The target is the UpxY family transcription antiterminator from Odoribacter splanchnicus.

Target sequence: MESVFSWYAVYTAARAEKKVKERLDQIGIENYLPLRTEYRVWSDRKKKVSVPLISGYIFVHIKEETFVPVLTTPGVVTFLKEKGKAVAIPAEQIERLRFVENQADEPLEISYEDIPAGTLVEVVRGKLGIFSKCP

Starting minibinder sequence: MDRFIRALFDLLRSGGLSPAFWFIILKAIRNFLREYERRSDSEEARRETREFRREYRELEREFRRRRQ

This is the structural model for those sequences.
Amino acid sequence: MESVFSWYAVYTAARAEKKVKERLDQIGIENYLPLRTEYRVWSDRKKKVSVPLISGYIFVHIKEETFVPVLTTPGVVTFLKEKGKAVAIPAEQIERLRFVENQADEPLEISYEDIPAGTLVEVVRGKLGIFSKCP
Amino acid sequence: MDRFIRALFDLLRSGGLSPAFWFIILKAIRNFLREYERRSDSEEARRETREFRREYRELEREFRRRRQ
């Protein structure tokens, strides 16, 4: 009996996506965890963190005999299903998602909102606080 | 962020997504809009968020129509 590789979405425990990726990598299961850069305020600075693009999901490229090893991986809850069956995702849709991920990985300069104390600033845009320095 | 959100909308509009995968992407858009609104502190950013939410609802309605 012959089976074929297909992509499947795997629902993970909260904040376990990267750990599940590591575990799947360790057992040789091809997977894709799309990420984006998020800026978070830490003390008085912005810090770059890498977070899952789609919270709670990782994608795996597997055959049916590999369903159980995936399900028994710590942090894995279940496969994404329709009508009780795991949903095979066409590879082209995974490639489209890779393109979306590339749009999220833009390098960003530090916002002028993080300018050191004592610098006069003027907000010229409402979103990110683009401003000019005033010596 | 708006290029990224726009790319997610483009993915949904391209068609051919399974219903379950479509809902995953739609949920991702909803979560990003919620985050974008929470981090926004200007009227311009709030207006952009409202425009994206309107577009989100249009896509959700279109998906429901196609499922009939």
């Amino acid at each position: 009996m012959e089976s074929v590789f297909s992509w499947y979405a795997v629902y993970t425990a909260a904040r376990a996506e990267k750990k599940v990726k590591e575990r799947l990598d360790q057992i040789g299961i091809e997977n894709y965890l799309p990420l984006r850069t998020e800026y978070r305020v830490w003390s008085d600075r912005k810090k770059k963190v890498s977070v899952p693009l789609i919270s709670g999901y990782i994608f795996v490229h597997i055959k049916e005999e590999t369903f159980v090893p995936v399900l028994t991986t710590p942090g894995v809850v279940t496969f994404l299903k329709e009508k009780g069956k795991a949903v095979a995702i066409p590879a082209e849709q995974i490639e489209r998602l890779r393109f979306v991920e590339n749009q999220a990985d833009e390098p960003l300069e530090i916002s002028y909102e993080d300018i050191p104390a004592g610098t006069l600033v003027e907000v010229v845009r409402g979103k990110l606080g683009i401003f000019s320095k005033c010596p | 962020m708006d290029r990224f959100i726009r790319a997610l909308f483009d993915l949904l509009r391209s068609g051919g997504l399974s219903p379950a995968f479509w809902f995953i992407i739609l949920k991702a858009i909803r979560n990003f809009l919620r985050e974008y609104e929470r981090r926004s502190d200007s009227e311009e950013a709030r207006r952009e968020t409202r425009e994206f939410r309107r577009e989100y609802r249009e896509l959700e309605r279109e998906f429901r129509r196609r499922r009939q």

Every structure and binding outcome described here is computed rather than measured.

## Design 1

Is the binder predicted to hold the target more tightly with alanine 7 to tyrosine, leucine 11 to asparagine and glutamate 48 to glutamine?

No; predicted binding is far weaker. In the starting binder's first helix, Ala7 rests against the target's Val100 and Gln103, and Leu11 against its Arg96 and Val100. Glu48, in the third helix, has no steady contact. The variant cannot be placed reliably. Crowding at position 7 or lost hydrophobic packing at 11 could be responsible, but no mutation is isolated.

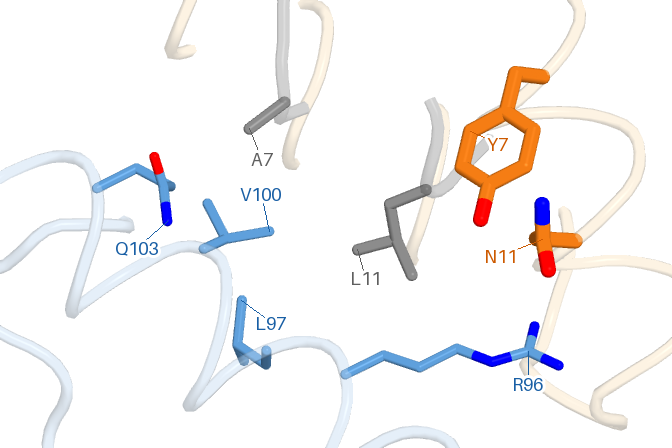
Alanine 7 to tyrosine and leucine 11 to asparagine are overlaid on the earlier pose, with old side chains gray, new ones orange, and target Arg96, Leu97, Val100 and Gln103 blue. Dashes in these pictures mark polar contacts in a single prediction; some don't hold up in repeat predictions, and the text doesn't count them.

## Design 2

What do isoleucine 24 to valine, alanine 28 to tyrosine and serine 42 to asparagine do to predicted affinity?

They lower it. In the binder's second helix, Ile24 meets the target's Ile54, Tyr57 and Leu80, and Ala28 also meets Ile54; the binder's loop residue Ser42 has no steady partner. The variant's pose is uncertain, but shrinking one side chain and enlarging another may spoil the fit to this hydrophobic patch.

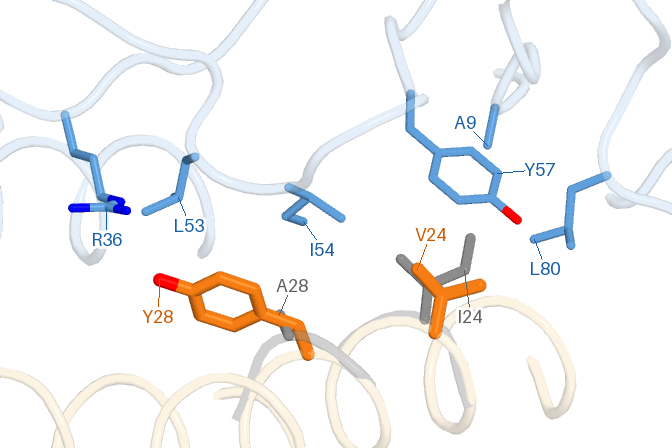
Isoleucine 24 to valine and alanine 28 to tyrosine appear with target Leu53, Ile54, Tyr57 and Leu80.

## Design 3

True or false: leucine 17 to phenylalanine would favor binding.

False; it is predicted to disfavor binding. Leu17, in the loop between the binder's first two helices, lies against target Gln93. A rigid ring may fit poorly there, though no dependable pose is available to show it.

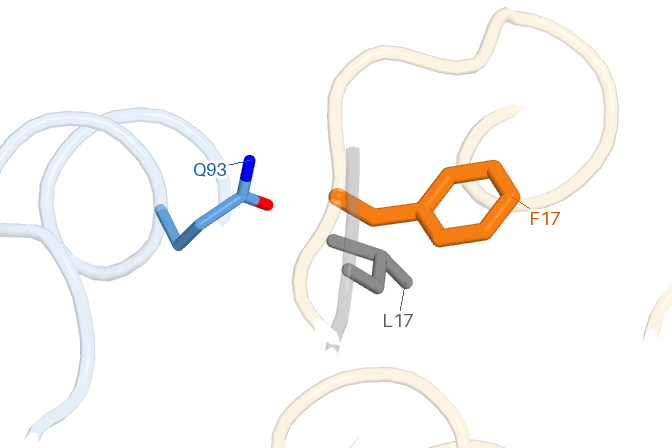
Leucine 17 to phenylalanine appears with target Gln93.

## Design 4

Is leucine 8 to isoleucine bad news for binding?

No, good news: predicted binding rises. Both versions of this first-helix residue touch target Val100, but the binder shifts and its Ala7 reaches target Phe99. Branching closer to the backbone may seat the helix better. Ile8 joins the parent sequence, the best design so far and the base for further mutations.

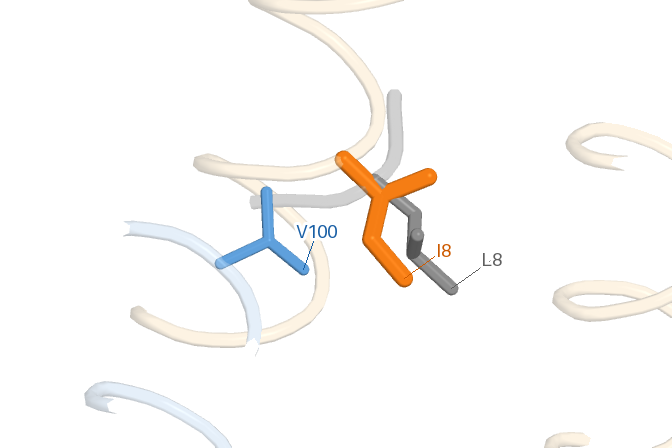
Leucine 8 to isoleucine appears with target Val100.

## Design 5

Does the arginine 67 to alanine variant bind more tightly than the parent sequence?

No; modelled binding is weaker. Neither residue at this third-helix position steadily touches the target. The pose shifts and binder Ser14 settles against target Arg96, which does not explain the loss.

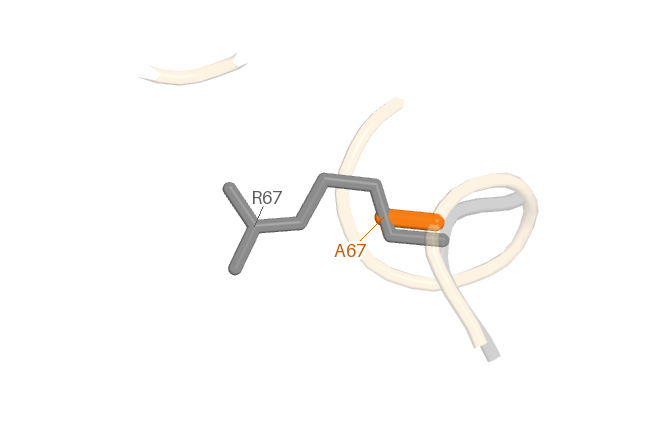
Arginine 67 to alanine is shown with the old binder overlaid on the new pose and no target residue nearby.

## Design 6

What does phenylalanine 21 to methionine do to predicted affinity?

It lowers it sharply. Phe21, in the binder's second helix, sits against the target's Phe59 and Ile89. Methionine keeps both and adds Gln93, but the binder moves. Although its loop gains hydrogen bonds, its Phe4 trades target Val100 and Gln103 for Arg36, and its Ala7 leaves target Phe99. In this parent sequence, methionine may cost the first helix some grip.

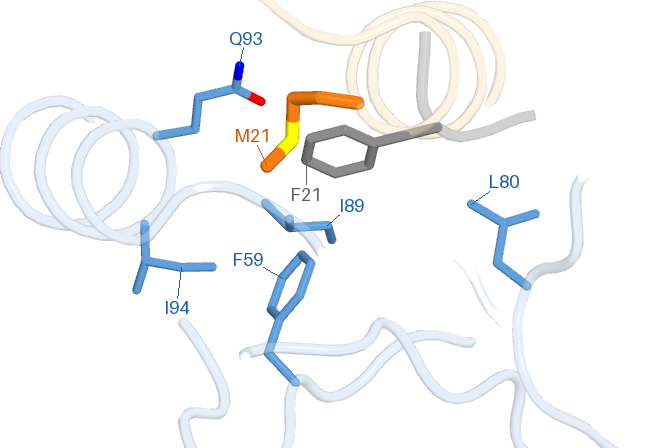
Phenylalanine 21 to methionine appears with target Phe59, Ile89 and Gln93.

## Design 7

True or false: relative to the parent sequence, glutamate 35 to glutamine would favor binding.

False; it is expected to disfavor binding. Glu35, in the binder's second helix, lies near the target's similarly charged Glu38. Glutamine only grazes target Arg36 and Glu38 in a shifted pose. Removing a repulsion would ordinarily help, so the contacts leave this result unexplained.

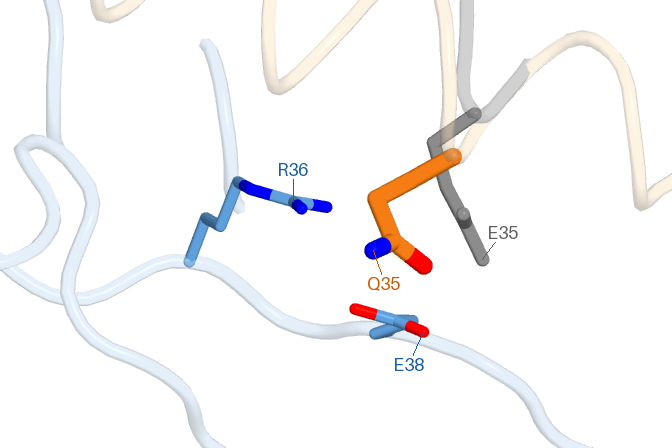
Glutamate 35 to glutamine appears with target Arg36 and Glu38.

## Design 8

Are phenylalanine 21 to methionine, isoleucine 24 to leucine and phenylalanine 32 to leucine together bad news for binding?

No; predicted binding improves. Along the binder's second helix, Leu24 keeps the target's Tyr57 and Leu80 and adds Ile54 and Phe59. Met21 keeps target Phe59 and exchanges Ile89 for Gln93, while Leu32 stays against target Arg36. As the pose shifts, the first helix loses some contacts, but the backbone at binder Gly15 and Ser18 gains hydrogen bonds to target Arg96 and Gln93, respectively.

Met21 fares badly alone, so its companions apparently change what fits there, perhaps through leucine's broader hydrophobic coverage at 24. No single mutation can take the credit, and all three carry forward.

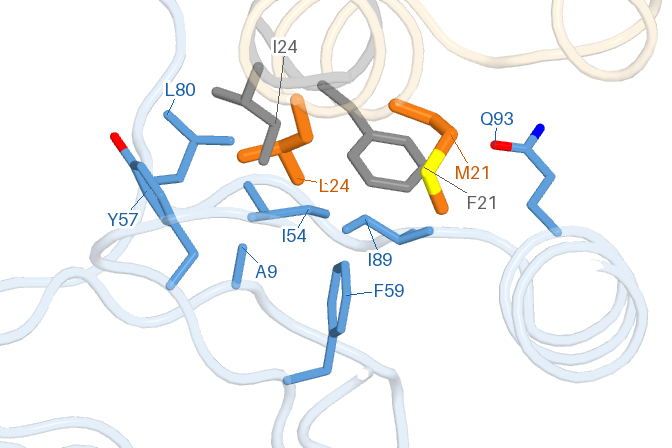
Isoleucine 24 to leucine and phenylalanine 21 to methionine appear with target Ile54, Tyr57, Phe59, Leu80 and Gln93.

## Design 9

Does the leucine 24 to phenylalanine variant bind more tightly than the parent sequence?

No; computed binding is much weaker. The ring retains the target's Ile54, Tyr57, Phe59 and Leu80 and even reaches its Ala9. Touching more residues need not mean fitting better, and phenylalanine is probably too bulky or rigid for this site.

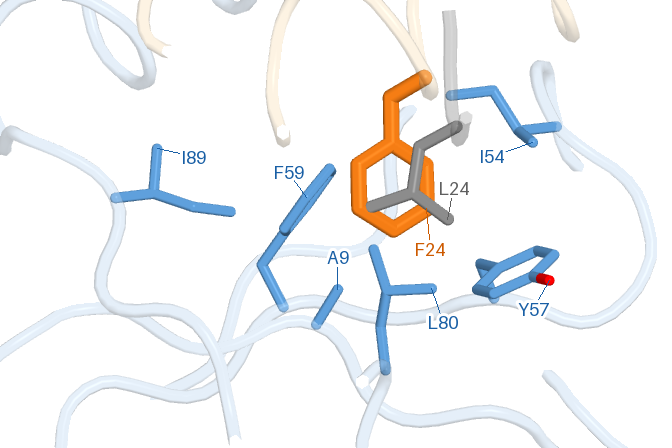
Leucine 24 to phenylalanine appears with target Ala9, Ile54, Tyr57, Phe59 and Leu80.

## Design 10

What does proline 19 to leucine do to predicted affinity?

It raises it. At the start of the binder's second helix, both residues merely brush target Glu82, so contacts do not explain the gain. Releasing proline's backbone constraint might help the adjoining loop settle. Leu19 enters the parent sequence.

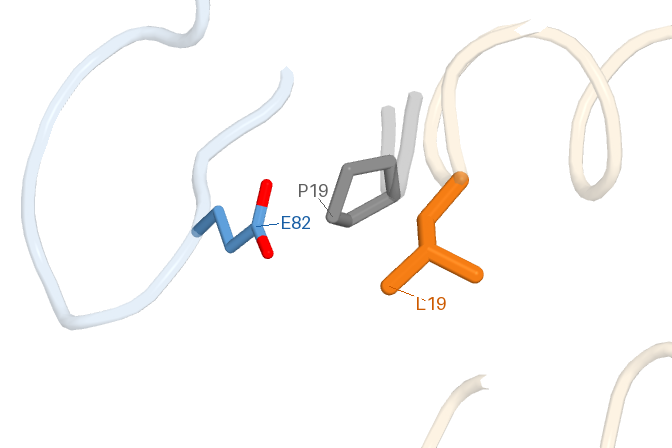
Proline 19 to leucine appears with target Glu82.

## Design 11

True or false: alanine 28 to valine would favor binding.

False; predicted binding falls. Both residues meet the target's Leu53 and Ile54, but valine shifts the pose. The first helix gains contact with target Gln103, while binder Leu32, Glu35 and Arg39 lose their packing against target Arg36, Glu38 and Tyr39, respectively. The extra bulk may lever that end of the second helix away.

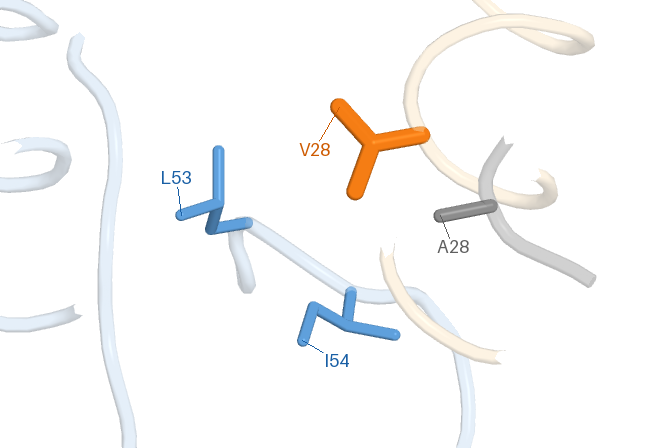
Alanine 28 to valine appears with target Leu53 and Ile54.

## Design 12

Is leucine 32 to asparagine bad news for binding?

Yes, predicted binding suffers badly. Asparagine still touches target Arg36, but binder Arg39 loses target Tyr39. A short polar side chain probably covers the hydrocarbon stem of Arg36 less well, and asparagine also tends to destabilize helices.

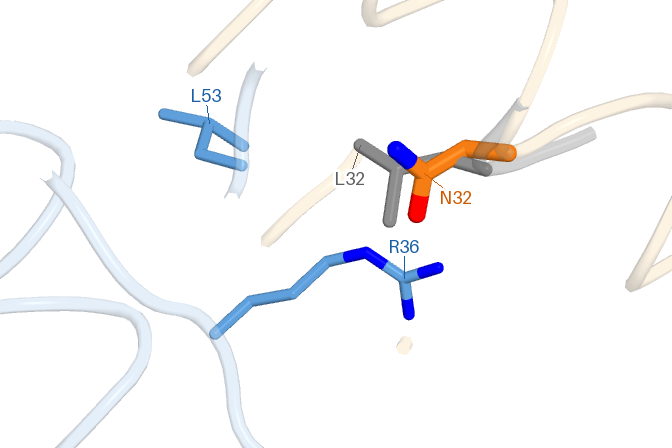
Leucine 32 to asparagine appears with target Arg36 and Leu53.

## Design 13

Does the arginine 39 to alanine variant bind more tightly than the parent sequence?

No, predicted binding is essentially unchanged. Arg39, late in the binder's second helix, leans on target Tyr39 but lies near the target's positively charged Lys46. Alanine has no steady contact, so lost packing and relieved repulsion may cancel. The parent sequence keeps arginine.

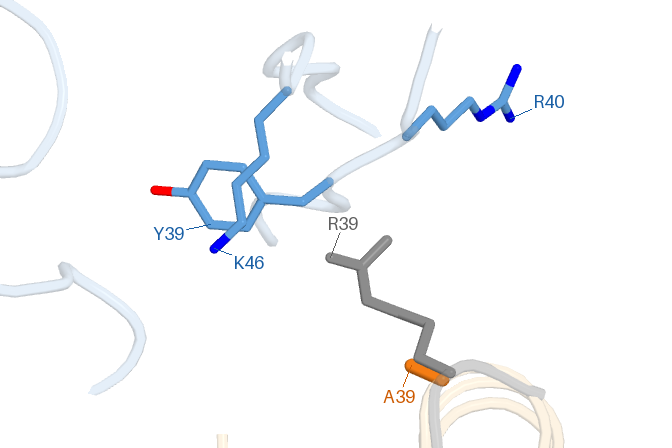
Arginine 39 to alanine appears with target Tyr39, Arg40 and Lys46.

## Design 14

What does leucine 33 to isoleucine do to modelled affinity?

It raises it. Neither residue at this second-helix position has a steady target partner, yet binder Ile8 regains a lapsed contact with target Val100. The effect may be indirect, through packing between the binder's own helices. Ile33 carries forward.

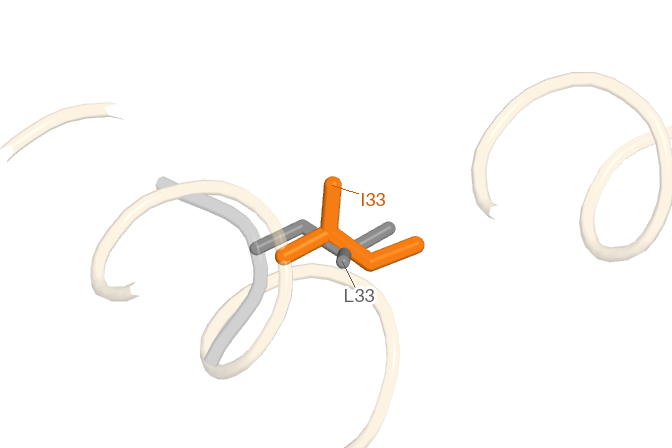
Leucine 33 to isoleucine is shown with no target residue close enough to draw.

## Design 15

True or false: relative to the current parent sequence, methionine 21 to phenylalanine would favor binding.

False; it is predicted to disfavor binding strongly. Met21 touches the target's Phe59 and Gln93, whereas the restored ring keeps Gln93 but swaps Phe59 for Leu97. The preference in design 6 is thus reversed. Plausibly, with the binder's Leu24 one turn away, the ring can no longer take its old place.

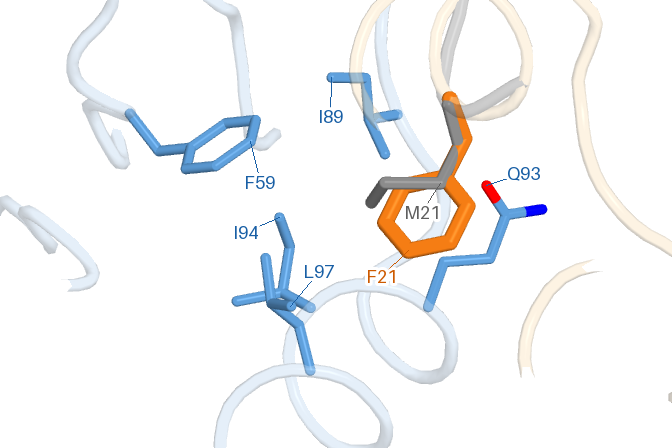
Methionine 21 to phenylalanine appears with target Phe59, Gln93 and Leu97.

## Design 16

Are alanine 7 to methionine, glutamate 35 to glutamine and glutamate 62 to aspartate bad news for binding?

Yes, computed binding suffers. Binder Met7 presses against target Val100 and Gln103, which alanine only skims. Binder Gln35 stays against target Glu38 and hydrogen-bonds to target Arg36, while third-helix position 62 has no steady contact either way. The pose shifts and binder Leu11 loses target Leu97. Design 7 makes Gln35 a suspect, but this combination cannot prove it.

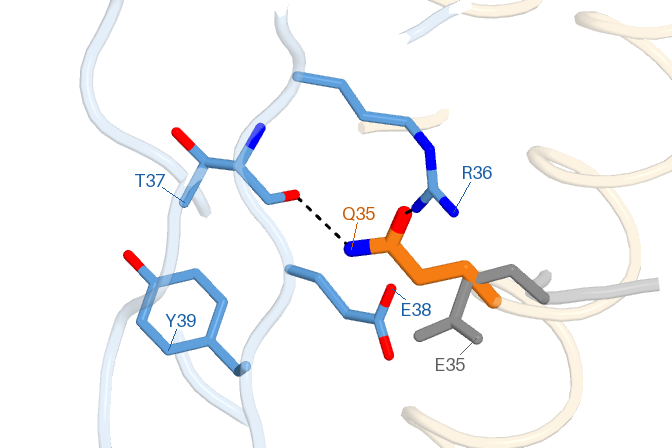
Glutamate 35 to glutamine appears with target Arg36, Thr37, Glu38 and Tyr39.

## Design 17

With alanine 7 to methionine alone, does the binder hold the target more tightly than the parent sequence does?

No, predicted binding holds steady. Methionine again turns a glancing contact with target Val100 and Gln103 into fuller packing, without evident benefit. This suggests that the loss in design 16 involves the other mutations. Ala7 stays.

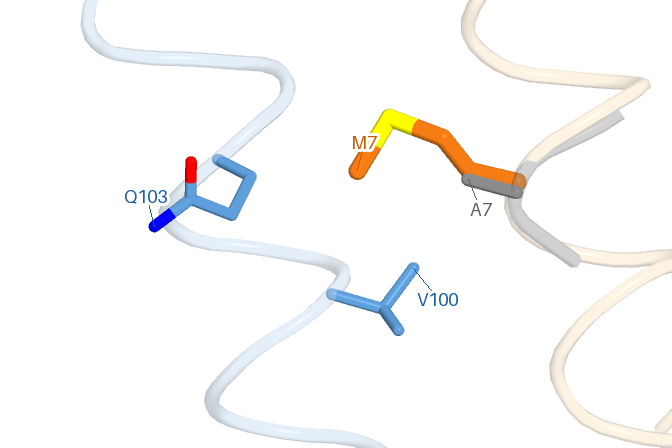
Alanine 7 to methionine appears with target Val100 and Gln103.

## What the target wants

The best design carries Ile8, Leu19, Met21, Leu24, Leu32 and Ile33. It is predicted to bind far better than the starting binder, and its interface is modelled with confidence.

Final sequence: MDRFIRAIFDLLRSGGLSLAMWFLILKAIRNLIREYERRSDSEEARRETREFRREYRELEREFRRRRQ

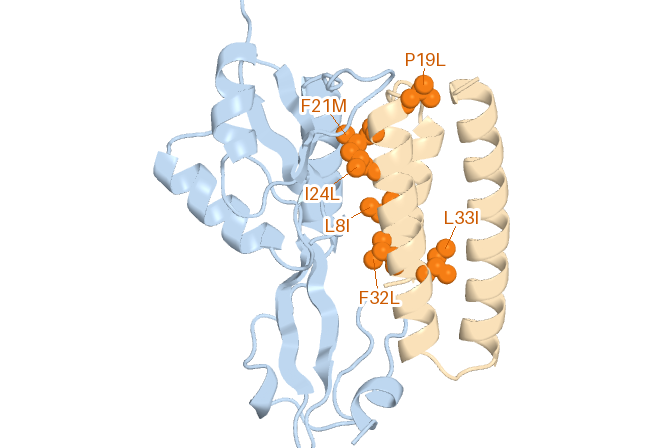
The whole final complex shows the target in pale blue and the binder in pale orange, with side chains that differ from the start as orange spheres.

The predictions favor a binder with two hydrophobic helical faces joined by a hydrogen-bonding loop. On the first helix, Phe4, Ile8 and Leu11 gather around target Val100, with isoleucine preferred over leucine at 8 and either alanine or methionine accepted at 7. Binder Ser14 and Gly15 hydrogen-bond to target Arg96, and binder Gly16 and Ser18 to target Gln93, which also supports the binder's Leu17.

On the second helix, the predictions favor flexible Met21 together with medium-sized Leu24 over the target's Ile54, Tyr57, Phe59 and Leu80. These binder positions are best judged together, since the preference at 21 depends on the surrounding sequence. Small Ala28 suits target Leu53, and nonpolar Leu32 suits target Arg36. The binder's Leu19, Ile33 and Arg67 are favored despite little or no contact, while its Arg39 appears dispensable.

In the binder, the predictions argue against phenylalanine at 17 or 24, or at 21 in the final sequence, and against extra bulk at 28, asparagine at 32 and glutamine in place of Glu35.